Q: The target is a HicB family antitoxin from a type II toxin-antitoxin system of Enterobacteriaceae: MKHLKYKGYLGTVEPDFENNILHGNLAFIRDLVTFEAETLADLEREFKTSVDLYLQSCVEDGKEPDAPFKGVFNVRLDPELGTGKRSH

The starting binder is a nanobody: QVQLVESGGGVVQPGRSLRLSCAASGFTFSIYAMGWYRQAPGKQRELVASIYRTGRTKNYADSVKGRFTISRDNSKNTMYLQMNSLKPEDTAVYYCAKAGPGMSESDFDYWGQGTQVTVSS

The two are predicted to dock like this:
Amino acid sequence: MKHLKYKGYLGTVEPDFENNILHGNLAFIRDLVTFEAETLADLEREFKTSVDLYLQSCVEDGKEPDAPFKGVFNVRLDPELGTGKRSH
Amino acid sequence: QVQLVESGGGVVQPGRSLRLSCAASGFTFSIYAMGWYRQAPGKQRELVASIYRTGRTKNYADSVKGRFTISRDNSKNTMYLQMNSLKPEDTAVYYCAKAGPGMSESDFDYWGQGTQVTVSS
């Protein structure tokens, strides 16, 4: 499934039939920052707003914002590499 | 400074109700999904219920579905848990915290002291 993208953050997009709404959250970070809307256009707008509010709140709260892939460590294929992101 | 203060616990008989409150301060409450968690003696902390930023999307542990209701009031920085039809297995210390993505348990950066709920016959 494609993610919404904004300022280096990814946003999930899911329908919620139980609550009759579209929703998502910022992907691949520890904080659960959510957004919801009734249309896809509004959902993309709410996603961008949620990223901006999250970044602003981190500054105001004195918190370093989580970045996507935080905690991902090296990908090593061979023993002589210095950086790890060789892949299969 | 971040503070989360739970209240409303007590000792009740099975079948009775309690309403828990969580007062939040020192961070921007309205942008985060929040959750109620509980820990019984000798057990790991577990998610009881979570609620998204706007209060429209809610999730519950199977053991409490139909009995507990989570809600929030962002203008008061407060989250609530209405607990109906209480059972002895609901006995635990209840905590509010920021909810984590894809996990039944929260990241533990910010926890209050909790509020004790004891259901005994």

Where does it sit?

A: CDR1 lies against the target helix carrying Tyr54, Ser57 and Asp61. CDR2 meets the target strand carrying Thr34 and Glu36, and CDR3 reaches the target loop at Arg30 and Asp31. Numbering is sequential along each chain, not by antibody convention. All structures and effects here are a model's predictions, plausible but never measured.

Q: Each step alters the parent, the best design so far. What does p.Ala33Gly do?

A: Ala33 rests on target Leu32, and their backbones share a hydrogen bond. Predicted binding is about the same, so the parent stays. Glycine keeps the bond, suggesting that the methyl group adds little.

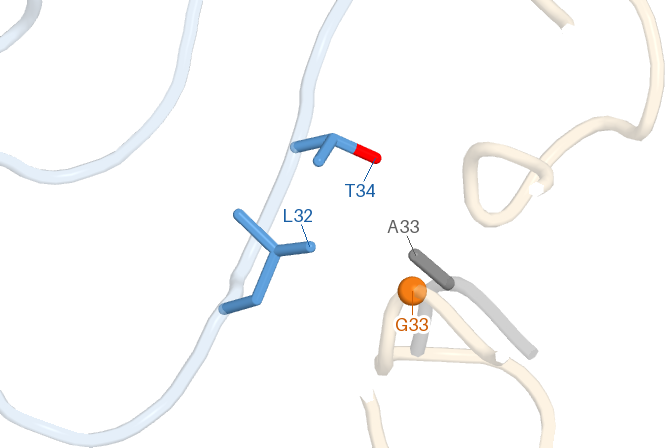
The p.Ala33Gly swap appears beside target Leu32 and Thr34, with the old side chain gray, the new orange and target residues blue. The close-ups each come from a single predicted structure, whose polar contacts are dashed; the text goes by what most predictions agree on, which may be fewer bonds.

Q: And p.Gly100Ser, in CDR3?

A: Gly100 grazes target Arg30 and Leu32. The swap is computed to be neutral and is not kept. Serine only brushes target Leu32.

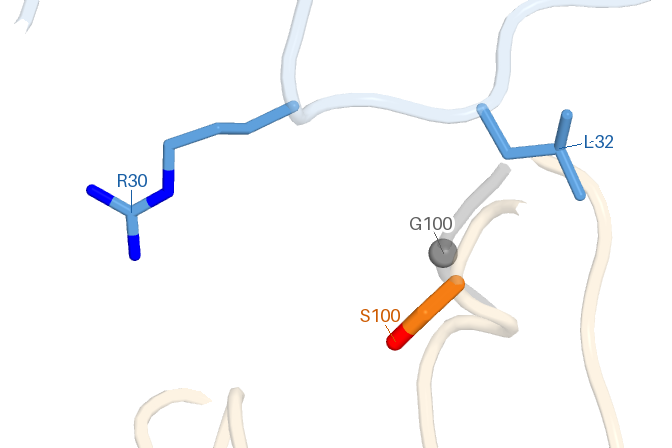
Target Arg30 and Leu32 accompany p.Gly100Ser.

Q: What about p.Thr57Ile, in CDR2?

A: Thr57 hydrogen-bonds to target Glu36. Predicted binding is stronger, and this becomes the parent. Isoleucine lies against target Ile21 and His23, where a medium-sized nonpolar group probably repays the lost bond.

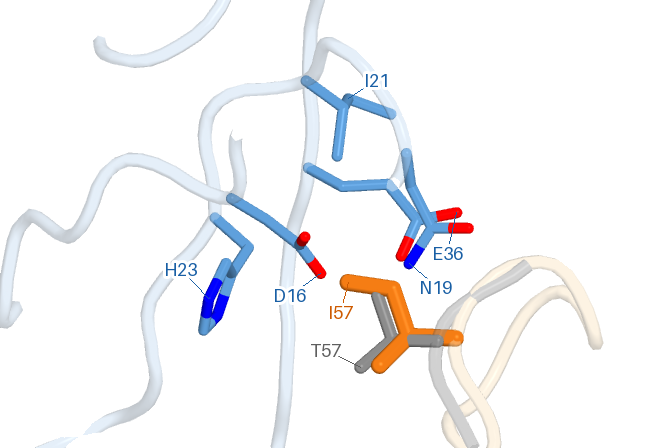
Here p.Thr57Ile is drawn with target Ile21, His23 and Glu36.

Q: How does p.Thr28Arg fare?

A: Thr28, in CDR1, touches target Ser57 and hydrogen-bonds to target Asp61 through both backbone and side chain. The variant is less likely to bind, by the model, and is dropped. Arginine keeps the serine contact but loses both bonds, which apparently matter more than a positive charge near the aspartate.

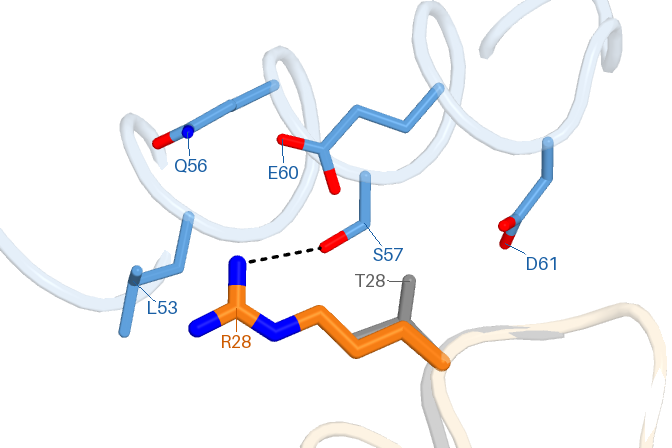
Target Ser57, Glu60 and Asp61 are shown around p.Thr28Arg.

Q: What if p.Tyr52Ser and p.Gly100Ser come together?

A: Tyr52, in CDR2, leans on target Thr34, while Gly100 skims the target loop. Predicted binding is far weaker, so the parent stands. The model cannot place this variant reliably. Serine at 100 is neutral in its earlier step, which casts suspicion on Ser52 without isolating it.

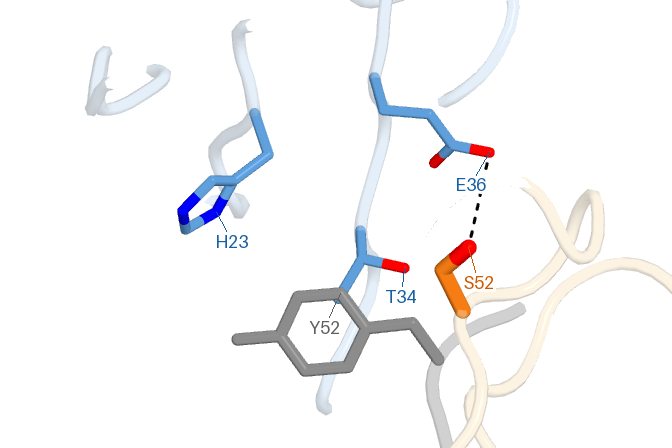
The view shows p.Tyr52Ser with target His23, Thr34 and Glu36.

Q: And p.Tyr52Asp with p.Met103Leu?

A: Tyr52 contacts target Thr34, whereas Met103, in CDR3, has no lasting partner. The pair is computed to be strongly unfavorable and is discarded. No dependable arrangement emerges to explain why.

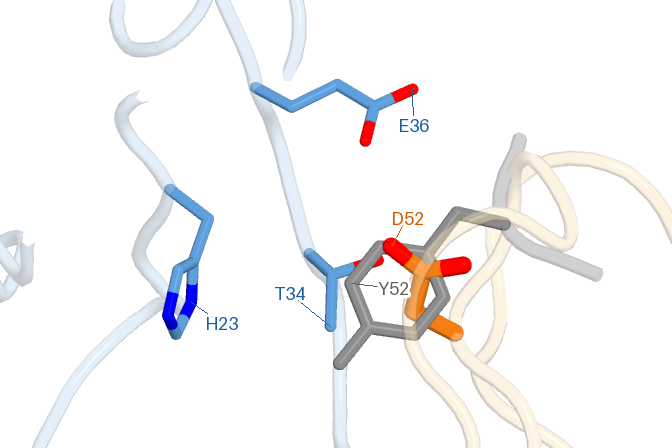
Target His23, Thr34 and Glu36 are drawn around p.Tyr52Asp.

Q: What happens with p.Tyr32Asn?

A: The binder's Tyr32 sits against target Asp31 and Tyr54. Predicted binding is weaker, and tyrosine stays. Asparagine finds no stable contact. Other contacts appear, including binder Ile31 with target Leu53, but they seemingly cannot replace a ring spanning the target's loop and helix.

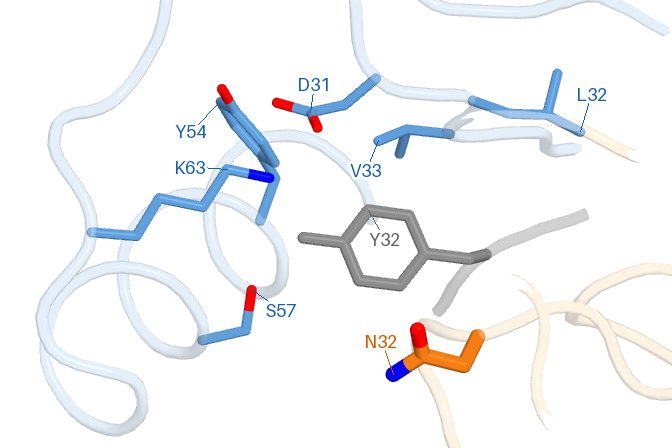
Here p.Tyr32Asn appears with target Asp31, Tyr54 and Ser57.

Q: What does p.Tyr52Gly do?

A: It removes the ring resting on target Thr34. This design is more likely to bind, by the model, and becomes the parent. Glycine hardly reaches that threonine, but binder Arg53 now settles against it, and binder Arg56 against target Glu36. Glycine may offer room or backbone freedom that serine and aspartate do not.

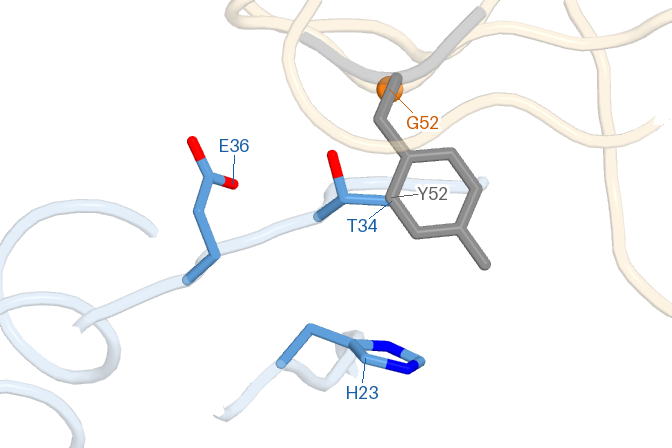
The p.Tyr52Gly swap is shown by target His23, Thr34 and Glu36.

Q: How about p.Ile57Thr with p.Gly100Ser?

A: Ile57 lies on target His23, and Gly100 grazes target Arg30 and Leu32. The step is computed to be unfavorable and is not kept. Threonine only brushes target Glu36 and serine adds no firm contact, so lost isoleucine packing is the likely cost.

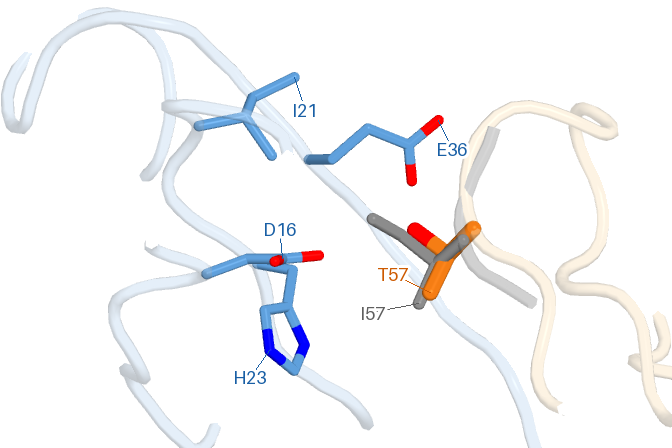
Target Ile21, His23 and Glu36 accompany p.Ile57Thr.

Q: What comes of p.Phe27Trp, p.Ile31Val and p.Ala33Gly, all in CDR1?

A: Phe27 skims target Asp61, Ile31 meets target Tyr54 and Ser57, and Ala33 holds target Leu32. Predicted binding is stronger, and all three carry forward. Trp27 still only skims, Gly33 keeps the backbone bond, and Val31 meets target Leu53 and Ser57. Binder Tyr32 gains contact with target Val33 and Ser57, hydrogen-bonding to the latter. The loop seems better seated, though this step cannot credit any one swap.

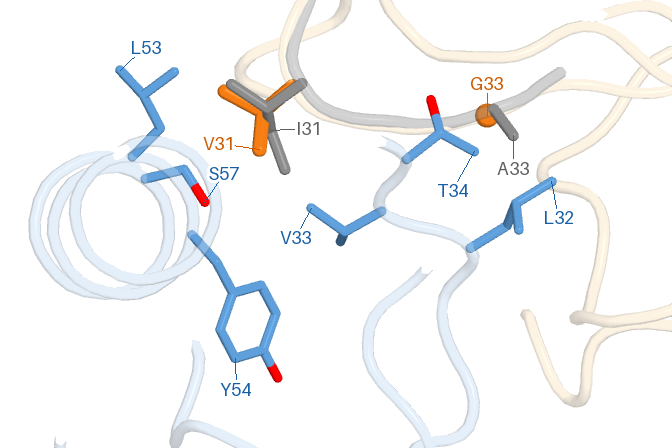
Both p.Ile31Val and p.Ala33Gly appear with target Leu32, Leu53, Tyr54 and Ser57.

Q: And p.Val31Ile, p.Gly33Ala and p.Arg53Ser?

A: Val31 touches target Leu53 and Ser57, Gly33 bonds to target Leu32, and Arg53 lies along target Thr34, hydrogen-bonding to it. By the model, this variant is far less likely to bind, so the parent remains. Ser53 still bonds to the threonine and Ala33 regains its packing, but Ile31 trades target Ser57 for Tyr54, and binder Tyr32 stops resting on that serine. A disturbed CDR1 may contribute.

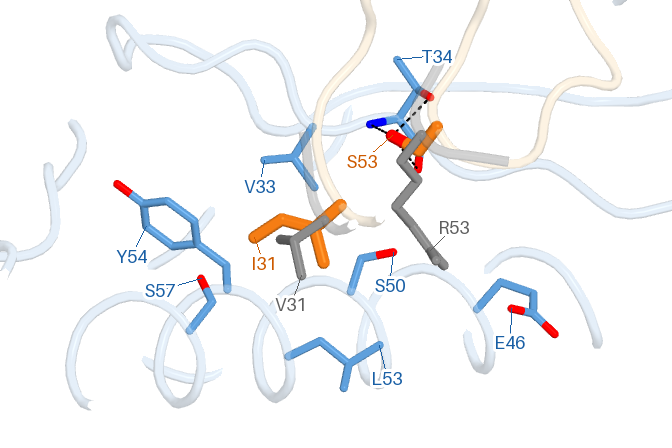
Target Thr34, Glu46, Leu53 and Tyr54 are drawn with p.Val31Ile and p.Arg53Ser.

Q: What about p.Val31Leu with p.Ile51Val?

A: Val31 sits on the target helix, while Ile51, in CDR2, scarcely reaches target Leu32. Predicted binding is much weaker, and neither swap is kept. The binder's placement is too uncertain for contacts to explain the loss.

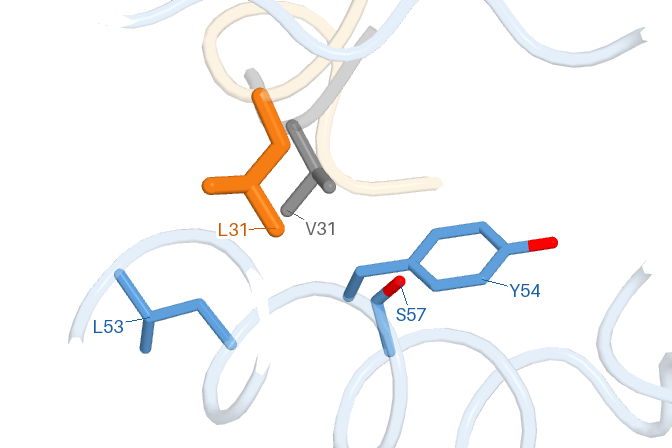
The view shows p.Val31Leu with target Leu53, Tyr54 and Ser57.

Q: How does p.Thr28Tyr do?

A: Thr28 still touches target Ser57 and bonds to target Asp61. The variant is about as likely to bind, by the model, so threonine stays. Tyrosine loses the side-chain bond but keeps the backbone one and spreads onto target Gln56 and Glu60, plausibly an even trade.

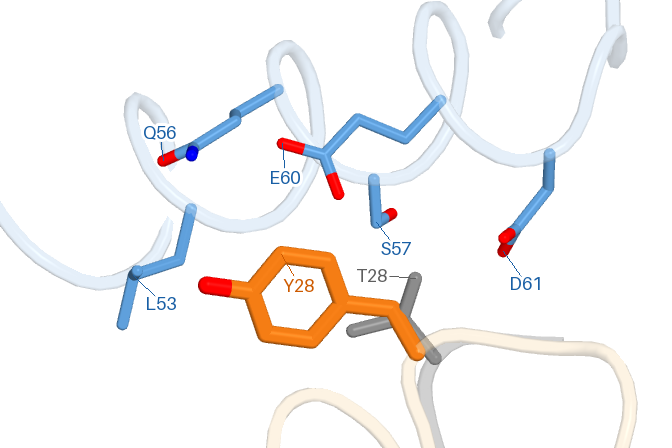
Here p.Thr28Tyr appears beside target Gln56, Ser57, Glu60 and Asp61.

Q: What of p.Trp27Arg, p.Arg53Tyr and p.Lys98Asn?

A: Trp27 grazes target Asp61, and Arg53 holds target Thr34. Lys98, in CDR3, forms a salt bridge with target Asp31, near the like charge of target Lys63. The combination is computed to be highly unfavorable and is dropped. Without a trustworthy modelled complex, the blame cannot be divided.

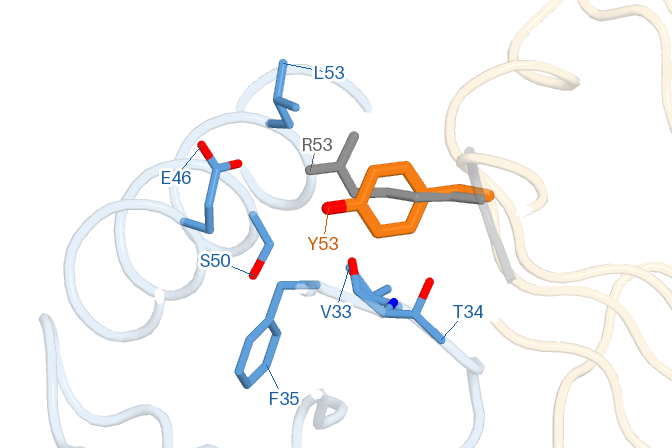
The p.Arg53Tyr swap is laid onto the parent's pose, near target Thr34 and Glu46.

Q: And p.Trp27Phe alone?

A: Trp27 makes only glancing contact with target Asp61. Predicted binding is far weaker, so tryptophan stays. Phenylalanine makes the same faint contact, but binder Tyr32 loses its hold on target Val33 and Ser57. The larger ring probably acts indirectly, supporting the shape of CDR1.

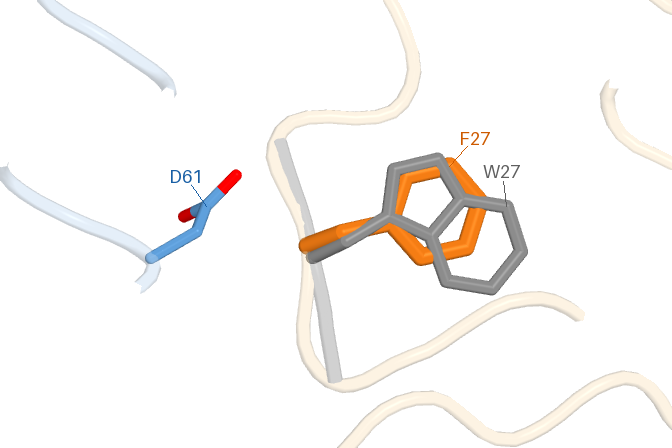
Target Asp61 is shown with p.Trp27Phe.

Q: What does p.Val31Ile do by itself?

A: Val31 nestles against target Leu53 and Ser57. The swap is computed to be strongly unfavorable, and valine stays. Isoleucine meets target Tyr54 instead of Leu53, and binder Tyr32 loses its packing against target Ser57, although binder Pro101 gains target Arg30. One extra carbon seems enough to spoil the fit.

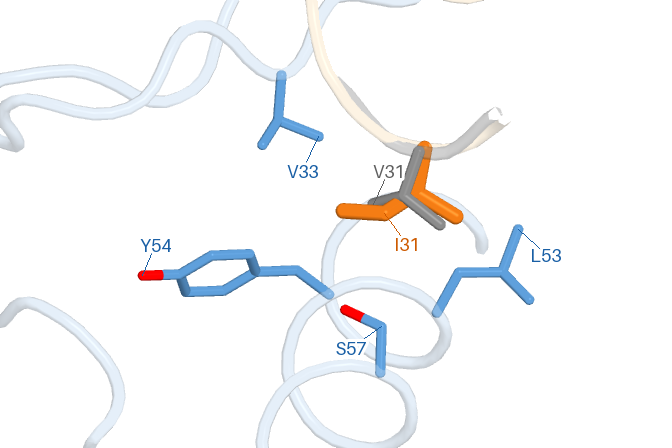
Target Leu53, Tyr54 and Ser57 accompany p.Val31Ile.

Q: How about p.Val31Leu, p.Tyr32Leu and p.Gly33Tyr?

A: Val31 touches the target helix, Tyr32 spans that helix and the target loop, and Gly33 bonds to target Leu32. The result is much less likely to bind, by the model, and is set aside. No reliable placement emerges, so crowding and loss of the Tyr32 ring are only possible causes.

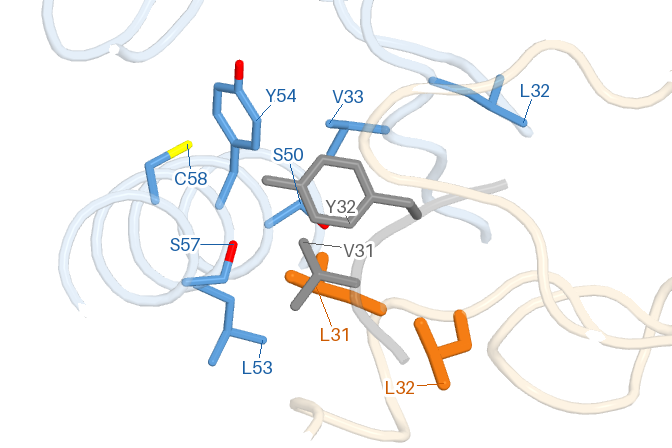
Both p.Val31Leu and p.Tyr32Leu are drawn with target Val33, Leu53, Tyr54 and Ser57.

Q: What happens with p.Ile57Trp?

A: Ile57 rests on target His23 and Glu36. Predicted binding is far weaker, leaving the parent in place. Tryptophan contacts target His23 and hydrogen-bonds to target Asp16, but the binder shifts. Its Tyr32 loses target Ser57, and its Ala99 loses a backbone bond to target Leu32. The bulky ring apparently gains local contacts at the expense of distant ones.

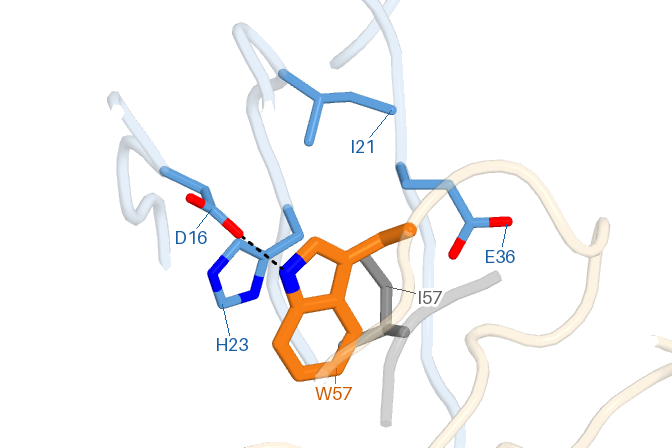
Here p.Ile57Trp appears with target Asp16, His23 and Glu36.

Q: And p.Gly100Ser with p.Glu105Lys?

A: Gly100 brushes target Arg30 and Leu32, while Glu105, also in CDR3, has no consistent partner. The pair is computed to be favorable and is kept. Ser100 hydrogen-bonds to the backbone of target Arg30, and Lys105 remains without steady contact. Binder Pro101 gains target Leu32, while binder Asp107 stops lying against target Arg30. CDR3 may be resettling, but neither swap can be credited alone.

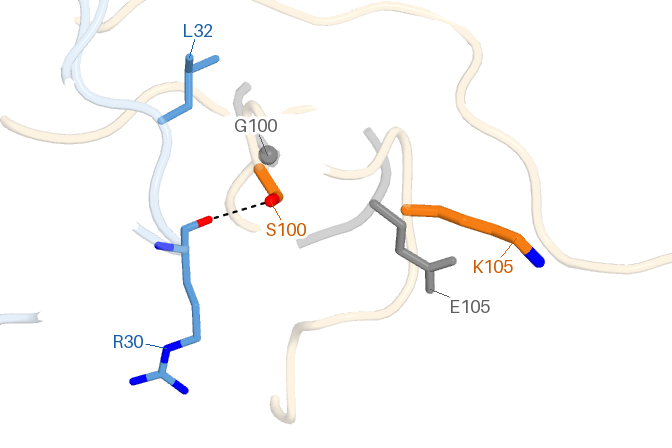
Target Arg30 and Leu32 are shown with p.Gly100Ser and p.Glu105Lys.

Q: Which design is best overall?

A: The one from that step: QVQLVESGGGVVQPGRSLRLSCAASGWTFSVYGMGWYRQAPGKQRELVASIGRTGRIKNYADSVKGRFTISRDNSKNTMYLQMNSLKPEDTAVYYCAKASPGMSKSDFDYWGQGTQVTVSS

It carries p.Phe27Trp, p.Ile31Val, p.Ala33Gly, p.Tyr52Gly, p.Thr57Ile, p.Gly100Ser and p.Glu105Lys. Its predicted binding is far stronger than the starting design's, and its interface is modelled with confidence.

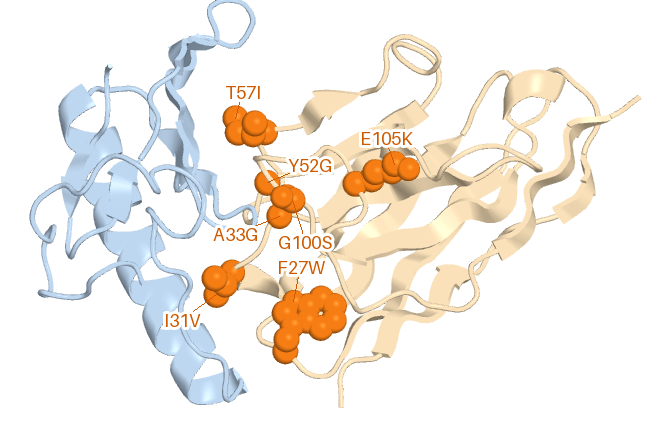
The whole final complex shows the target pale blue, the binder pale orange and side chains changed from the start as orange spheres.

Q: What does this target want from a binder?

A: Along the target helix, the predictions favor a closely fitted CDR1: tryptophan at 27, compact valine at 31, tyrosine at 32, and a residue at 28, threonine or tyrosine, that keeps the backbone bond to target Asp61.

At the strands, they favor glycine at binder position 52 and isoleucine at 57. Binder Arg53, Thr54 and Arg56 supply polar partners for target Glu46, Glu36 and Glu38 respectively, though none is varied alone. At the target loop, binder Gly33 and Ala99 pair with the backbone of target Leu32, binder Lys98 meets target Asp31, and binder Ser100 and Lys105 are favored together.

In the binder, the predictions argue against arginine at 28, asparagine at 32, tryptophan at 57 and, once CDR1 is reshaped, a return to Phe27 or Ile31. Serine or aspartate at 52 and leucine at 31 are suspect, but appear only in combinations. A new local contact seems worthwhile only if the rest of the interface stays seated.